A lone cysteine, set between a glycine and an arginine in a loop, marked this site on a fatty-acid-CoA ligase from Actinomycetota. Nearby lay a histidine-proline-aspartate loop and a helix bearing glutamates, a serine and a phenylalanine. The binder was an antibody Fv. All structures and effects on binding below were computational predictions, not measurements.

Target: MSINSGGEKVYPEEVEAALKGHPDVFDALVVGVPDPRYGQQVAAVVQARPGCRPSLAELDSFVRSEIAGYKVPRSLWFVDEVKRSPAGKPDYRWAKEQTEARPADDVHAGHVTSGS

Starting Fv: VH: EVQLQESGPSLVKPSQTLSLTCSVTGDSITTWRWSWIRKFPGNKLEYMGYIYNRGDTAYHPSLKSRISITRDTSKNQYYLQLNSVTTEDTATYYCASYSGDVWGAGTTVTVSS VL: DIVLTQSPATLSVTPGDSVSLSCRASQSVKRVLHWYQQKSHESPRLLIKYVNLLESGIPSRFSGSGSGTDFTLSINSVETEDFGMYFCQQGMNLPYTFGGGTKLEIK

Structure prediction before any mutation:
């Protein structure tokens, strides 16, 4: 499964692996969300380690040497627990539902599309 | 606005236990991870350990045998105990937020006979 | 423990000079490298997180670069208020550690 952002393919697993390398991230799922300019933009649904809440700017700074800039999430939702099957398979439908149920907890200020 | 303030004795005798309090205002200590850090004479800084939002702890390995970090959620305070102190424990002790953006003013503790 | 080695130990400059402070890690800390300033009789002040993310209220003359094991804090056109101690700190692996510091002093 891939995310198509502005004609670029983004593979969730690559971005998830980069995010999970962060010491304050316990788990993450990455999904595409609608974007009027790029078709989709990359979004992250993150389970932070207990007592932590890394900002989107901090996660961006952390991953930028590992993944290309267009792959970096532009919006962030925190959850108490990432949903996976008993076998550990990611539940991307659940992840997408989180992004649809409420506004993002954090957005990249320098890359927020002008709302038209 | 989150604020942290250390309190405790300024002088402790060798072999005794150093006990310090960090009082937190502006947020609950059950929300974040909180730390103790000290600065030795000569400007060396050392993370001593921290307490997580649910009460579990992690300690610097060199201190693990004599350090304890605890809390009282009803007072919104967390505590440092350092057993069997020596003059090498003379330092300024700070409490700090998990991100390192908020520090207490610091309290200088001298270990001396 | 990850050792952070800062150099030089002391840097004497005239206000208006541009300077670079080095921090080297004994093993990779990826980008989990932060910079603090500490002036006499004050608590450490966080300047930069994650190599190059300036904290709110920090002047833009401060910048950071690096990745892995080799990191730099740069100050373009040093102001008189910038004199003091500078520490790098890694948050990648427990125990978290600080560098030994660089003293920035007036020439």
């Amino acid at each position: 499964m891939s995310i198509n952002s502005g004609g670029e393919k983004v593979y969730p697993e690559e971005v998830e692996a980069a995010l999970k390398g962060h010491p304050d991230v316990f788990d993450a799922l990455v999904v595409g969300v609608p974007d009027p300019r790029y078709g989709q933009q990359v979004a992250a649904v993150v389970q932070a380690r207990p007592g932590c809440r890394p900002s989107l700017a901090e996660l961006d700074s952390f991953v930028r040497s590992e993944i290309a800039g267009y792959k970096v999430p532009r919006s962030l939702w925190f959850v108490d627990e990432v949903k996976r099957s008993p076998a550990g398979k990611p539940d991307y439908r659940w992840a997408k539902e989180q992004t649809e149920a409420r506004p993002a907890d954090d957005v990249h200020a320098g890359h927020v599309t002008s709302g038209s | 606005e989150v604020q942290l303030q250390e309190s405790g004795p300024s002088l402790v005798k060798p072999s005794q236990t150093l006990s310090l309090t960090c009082s937190v205002t502006g947020d609950s200590i059950t929300t974040w991870r909180w730390s103790w850090i000290r600065k030795f004479p000569g400007n060396k800084l050392e993370y001593m350990g921290y307490i997580y939002n649910r009460g579990d702890t992690a300690y610097h390995p060199s201190l693990k045998s004599r350090i304890s970090i605890t809390r009282d959620t009803s007072k919104n305070q967390y505590y440092l105990q350092l057993n069997s102190v020596t003059t090498e424990d003379t330092a300024t002790y700070y409490c700090a937020s998990y991100s390192g953006d908020v520090w207490g003013a610091g309290t200088t503790v001298t270990v001396s006979s | 423990d990850i050792v952070l080695t800062q150099s030089p130990a002391t840097l004497s400059v005239t206000p208006g000079d541009s300077v670079s402070l080095s921090c080297r890690a004994s093993q990779s800390v990826k980008r989990v490298l932060h910079w603090y300033q500490q002036k006499s009789h004050e608590s450490p002040r966080l300047l930069i997180k994650y190599v190059n993310l300036l904290e709110s209220g920090i002047p833009s003359r401060f910048s950071g670069s690096g990745s892995g094991t080799d990191f730099t804090l740069s100050i373009n056109s040093v102001e008189t208020e910038d004199f003091g101690m500078y520490f790098c700190q890694q948050g990648m692996n427990l125990p978290y550690t600080f560098g030994g510091g660089t003293k920035l002093e007036i020439k």

Numbering runs sequentially along each chain rather than by an antibody scheme. Binder residues are marked VH or VL.

At the start, VH faced the cysteine loop. VH W32 lay against target R53, VH R33 and N53 hydrogen-bonded to the backbone of target G51, and VH Y98 rested on target C52. VL covered the helix and target H22 and P23. Salt bridges joined VH R33 to target D24, VL K30 to target E66, and VL K49 to target E58. Each trial mutated the best design so far, called the parent sequence.

## Trial 1

Swapping in VH W32Y/Y98S and VL R31K was predicted to leave the Fv a far weaker binder. In the parent sequence, the two VH aromatics lay against target R53 and C52, while VL R31 hydrogen-bonded to the backbone of target S61. The variant could not be placed reliably, and no single mutation could be blamed.

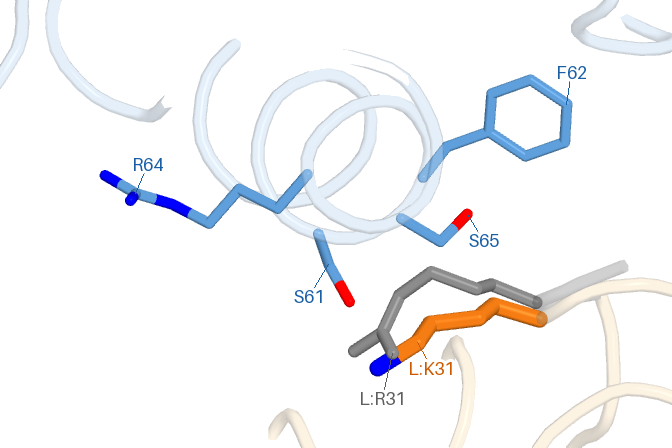
VL R31K near target S61, F62, R64 and S65, with the old side chain gray, the new one orange and target residues blue. Dashes in these pictures mark polar contacts in a single prediction; the text goes by what most predictions agree on, which may be fewer bonds.

## Trial 2

Our model suggested that VL R31L/L53K severely hindered recognition of the target. VL R31, in CDR-L1, had sat near the like charge of target R64, and VL L53, in CDR-L2, against target A57 and E58. Removing a repulsion and adding a lysine near a glutamate might have helped, but no dependable complex emerged. Lost packing possibly outweighed any electrostatic gain.

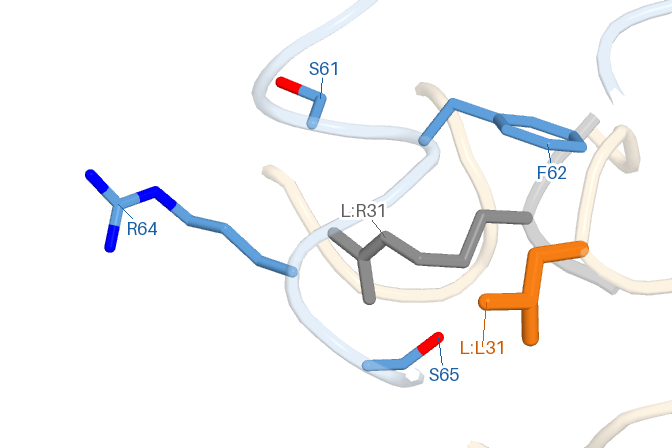
VL R31L beside target S61, F62, R64 and S65.

## Trial 3

Against the target, the VL R31G/N52S variant was predicted to perform far worse than the parent sequence. Glycine removed the side chain that had leaned on target S61 and F62, and may have loosened CDR-L1. VL N52 had only grazed target S61 and R64, making the glycine the likelier reason that the Fv found no settled position.

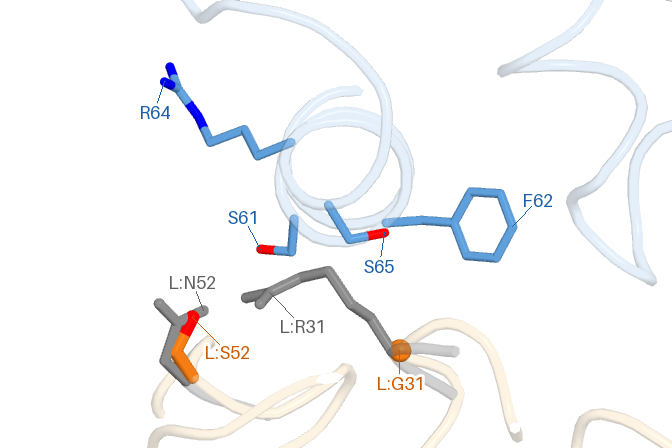
VL R31G/N52S with target S61, F62, R64 and S65.

## Trial 4

Introducing VH T31K and VL N52S gave a stronger predicted binder. Both sat at the rim: before and after, VH position 31 only brushed target G51, and VL position 52 only brushed target S61 and R64. Nearby, VH R33 gained packing against target G51, perhaps through a small adjustment of CDR-H1. The contacts did not reveal which mutation helped, and both were carried into the new parent sequence.

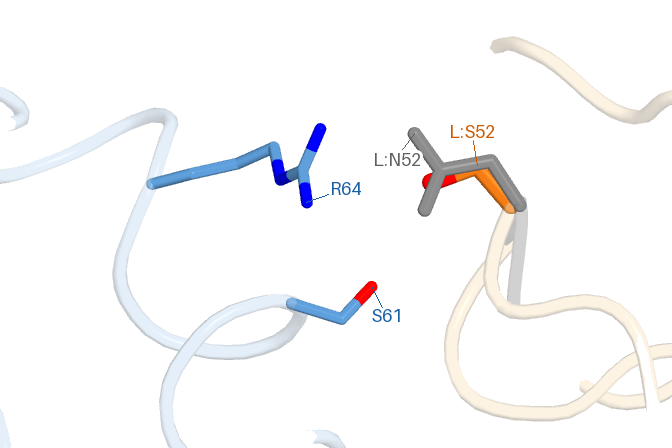
VL N52S next to target S61 and R64.

## Trial 5

The model indicated that VL K49G/Y50M greatly impaired recognition. The framework residue VL K49 had formed a salt bridge with target E58. VL Y50 had packed against target H22 and E58 and hydrogen-bonded with target H22 and S61. Losing the charge and the phenol ring together plausibly explained why no convincing complex was found.

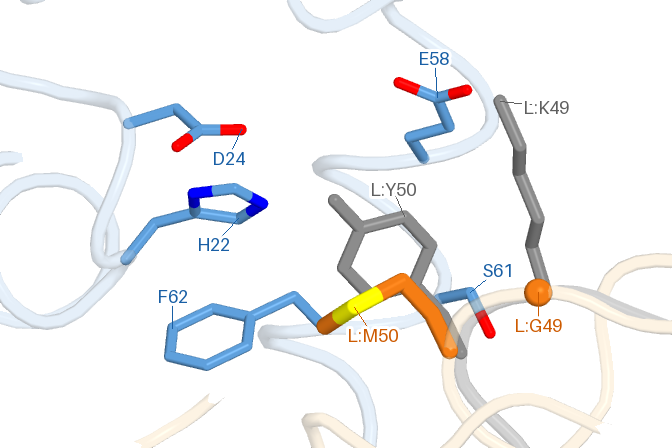
VL K49G/Y50M overlaid on the parent pose, with target H22, D24, E58, S61 and F62.

## Trial 6

The variant with VH Y98E and VL M92I fared far worse than the parent sequence in the prediction, and its placement was uncertain. VH Y98, in CDR-H3, had covered target C52 and R53 and hydrogen-bonded to the latter's backbone, while VL M92 touched target P23. Glutamate removed the ring and may have been repelled by target D24, though the branched isoleucine could also have contributed.

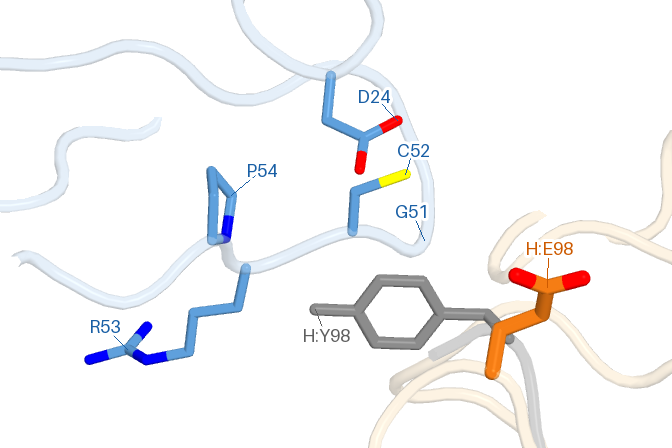
VH Y98E overlaid on the parent pose, with target D24, G51, C52, R53 and P54.

## Trial 7

Swapping in VL V32N/Y50R/G91Y was expected to weaken binding greatly. VL V32 had offered a nonpolar surface to target P23 and F62, VL Y50 had engaged target H22, and VL G91 had skimmed target P23. With no trustworthy structure, the causes remained guesses: a polar amide on a hydrophobic patch, a lost ring, or crowding where glycine had been.

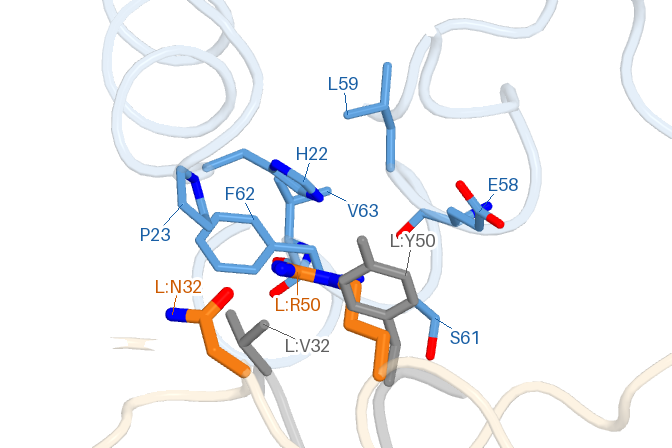
VL V32N/Y50R overlaid on the parent pose, near target H22, P23, E58, S61 and F62.

## Trial 8

Our model suggested that VH N53S/Y98H strongly hindered recognition, leaving no clear binding mode. VH N53, in CDR-H2, had fitted against target P50 and G51 and hydrogen-bonded to the glycine backbone. Serine may have been too short for that bond, and histidine offered target C52 and R53 a smaller, more polar ring than tyrosine.

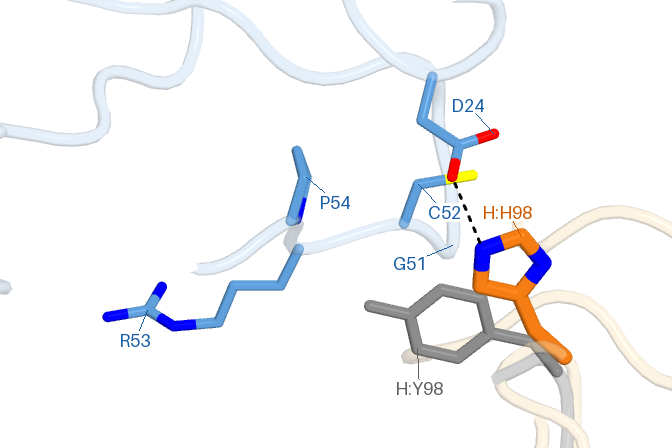
VH Y98H among target D24, G51, C52, R53 and P54.

## Trial 9

Against the target, the variant combining VH N53E/Y98V with VL S52D was computed to perform far worse than the parent sequence. The same VH contacts with the cysteine loop were at stake, and the Fv could not be positioned with confidence. A glutamate side chain cannot donate a hydrogen bond as asparagine does, and valine lacks tyrosine's reach. The added negative charges may also have suited this acid-bearing site poorly.

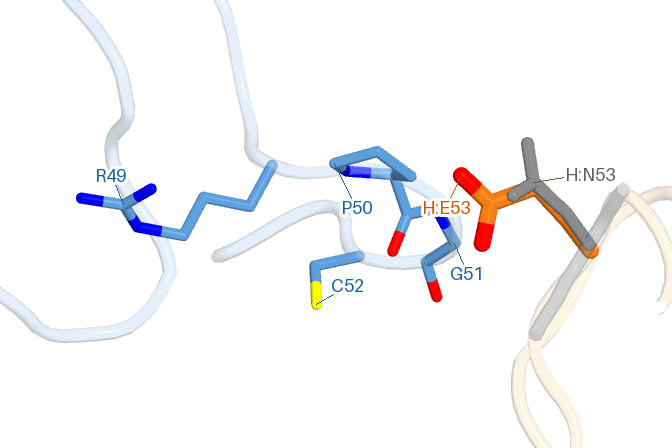
VH N53E overlaid on the parent pose, with target R49, P50, G51 and C52.

## Trial 10

Introducing VH N53T and VL Y50W/L53P left a far weaker predicted binder, with no reliable geometry. Threonine changed the residue bonded to target G51, and tryptophan replaced the phenol at target H22 with a bulkier ring. Proline may have distorted CDR-L2 where leucine had met target A57 and E58. These effects could not be separated.

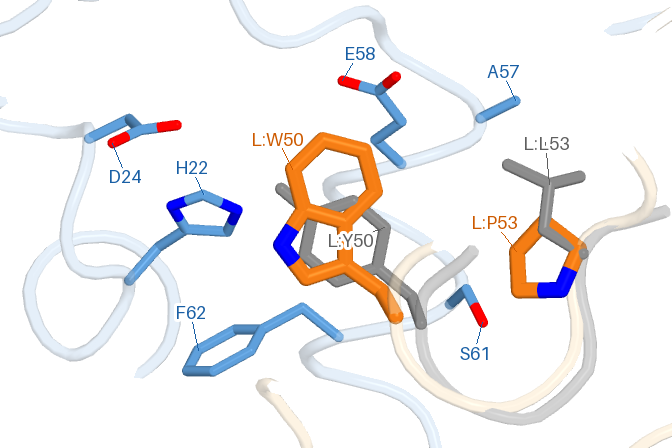
VL Y50W/L53P overlaid on the parent pose, near target H22, A57, E58 and S61.

## Trial 11

The model indicated that VH T30S/Y52D with VL S52N greatly enhanced recognition. VH Y52 had hardly reached target P50, whereas the smaller aspartate packed against it, as VH R54 now did too. Removing the bulky ring perhaps let CDR-H2 settle closer. VH position 30 made no lasting contact either way.

The restored VL N52 hydrogen-bonded to target S61, and VL L53 gained packing on that serine. Because the same asparagine had only grazed it at the start, the new bond probably depended on the VH changes. All three mutations entered the new parent sequence.

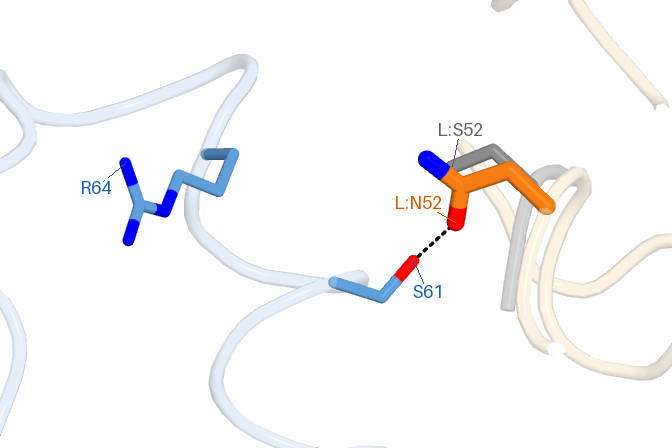
VL S52N next to target S61 and R64.

## Trial 12

The VH N53T/Y98F variant was predicted to perform far worse than the parent sequence. In that parent, VH Y98 lay against target D24 and C52 without its earlier hydrogen bond, while VH N53 still bonded to target G51. Phenylalanine kept the ring, yet no credible complex resulted. Either the asparagine or the tyrosine hydroxyl, or both, apparently mattered.

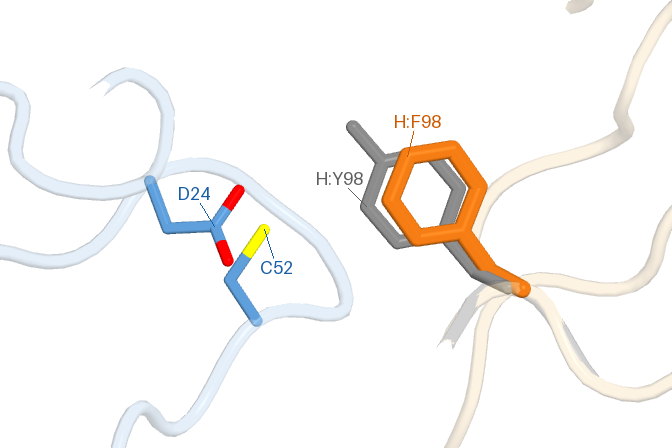
VH Y98F beside target D24 and C52.

## Trial 13

Swapping in VH Y98H and VL Y50R was predicted to make binding far weaker. The mutations replaced the tyrosines facing target D24 and C52 on one side and target H22 and E58 on the other, and the pose became uncertain. Arginine might have paired with target E58, but any such benefit did not rescue the combination.

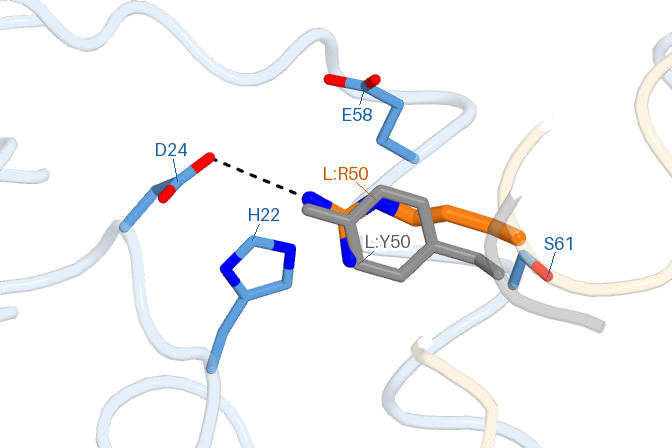
VL Y50R with target H22, D24, E58 and S61.

## Trial 14

Our model suggested that VH W32D/R33L/N53M sharply reduced recognition. The original residues had together lined target P50 through R53, and the variant had no well-defined placement. The bond from VH R33 to target G51 ran between backbones and could in principle have survived, so lost side-chain packing and the missing VH N53 amide seemed likelier causes.

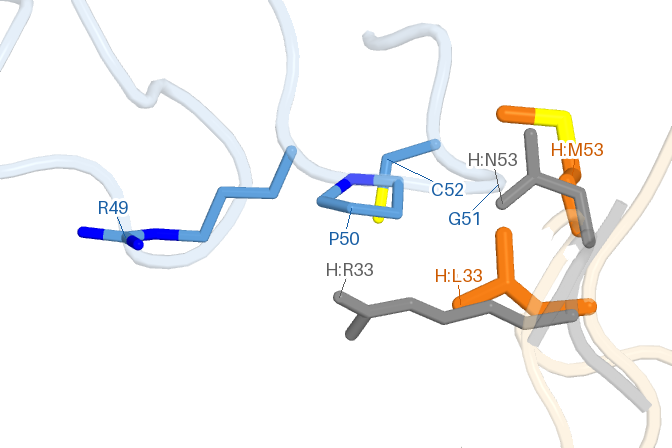
VH R33L/N53M overlaid on the parent pose, with target R49, P50, G51 and C52.

## Trial 15

Against the target, the variant with VH Y98S and VL N93E was computed to perform worse than the parent sequence. Serine lost the tyrosine's contacts with target D24 and C52, and VL M92 came away from target P23. VL position 93 had no steady contact before or after. The missing ring was the simplest explanation, although the glutamate may have disturbed its neighbor in CDR-L3.

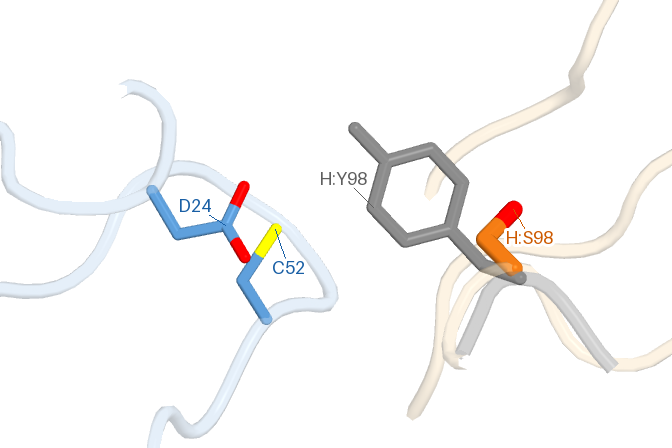
VH Y98S beside target D24 and C52.

## Trial 16

Introducing VH W32S and VL K49S left a far weaker binder in the model. VH S32 only brushed target G51, where tryptophan had lain against target R53, and VL S49 lost the salt bridge to target E58. The Fv shifted on the target, plausibly because both chains had lost an anchor.

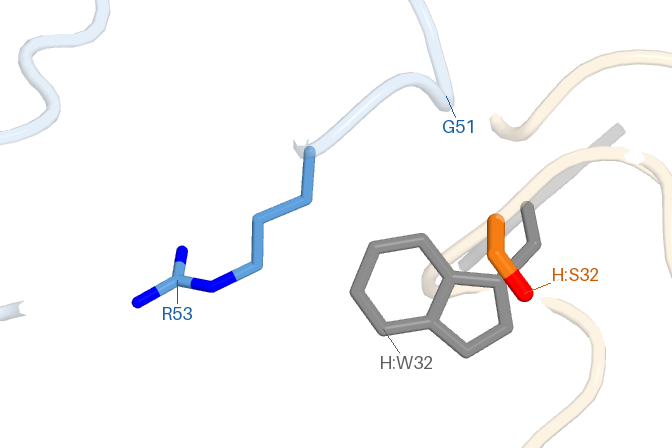
VH W32S near target G51 and R53.

## The final design

The best design came from trial 11 and was predicted to be far better than the start. It carried VH T30S/T31K/Y52D, with VL back at its starting sequence.

Final Fv: VH: EVQLQESGPSLVKPSQTLSLTCSVTGDSISKWRWSWIRKFPGNKLEYMGYIDNRGDTAYHPSLKSRISITRDTSKNQYYLQLNSVTTEDTATYYCASYSGDVWGAGTTVTVSS VL: DIVLTQSPATLSVTPGDSVSLSCRASQSVKRVLHWYQQKSHESPRLLIKYVNLLESGIPSRFSGSGSGTDFTLSINSVETEDFGMYFCQQGMNLPYTFGGGTKLEIK

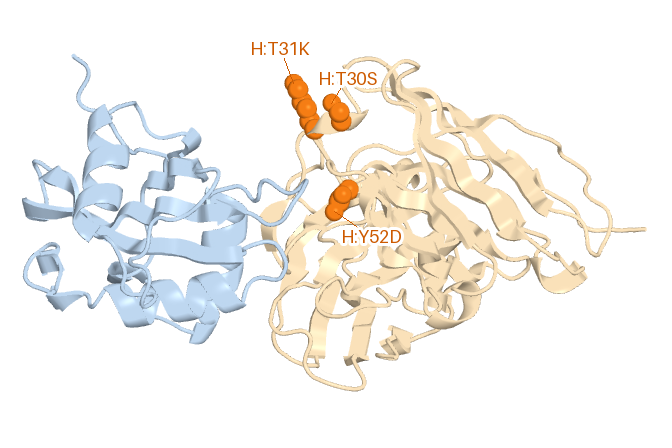
The whole final complex, with the target pale blue, the binder pale orange and side chains that differ from the start as orange spheres.

At the target's cysteine loop, the predictions favored aromatic packing and hydrogen bonds to the backbone. VH W32 lay on target R53, VH Y98 on target D24 and C52, and VH R33 and N53 bonded to target G51. A compact VH D52, together with VH R54, met target P50.

Along the helix and the neighboring loop, they favored a positive VL K49 for target E58, a hydrogen-bonding aromatic VL Y50 for target H22, and polar VL R31 and N52 for target S61. Nonpolar VL V32, L53 and M92 supplied packing around target P23, A57 and F62.

The predictions argued against replacing VH W32, N53 or Y98, or VL R31, K49, Y50 or L53. Every variant that did so lost ground, though none of these mutations was tested alone. The predicted gains came from keeping that core and adjusting rim positions that had scarcely touched the target.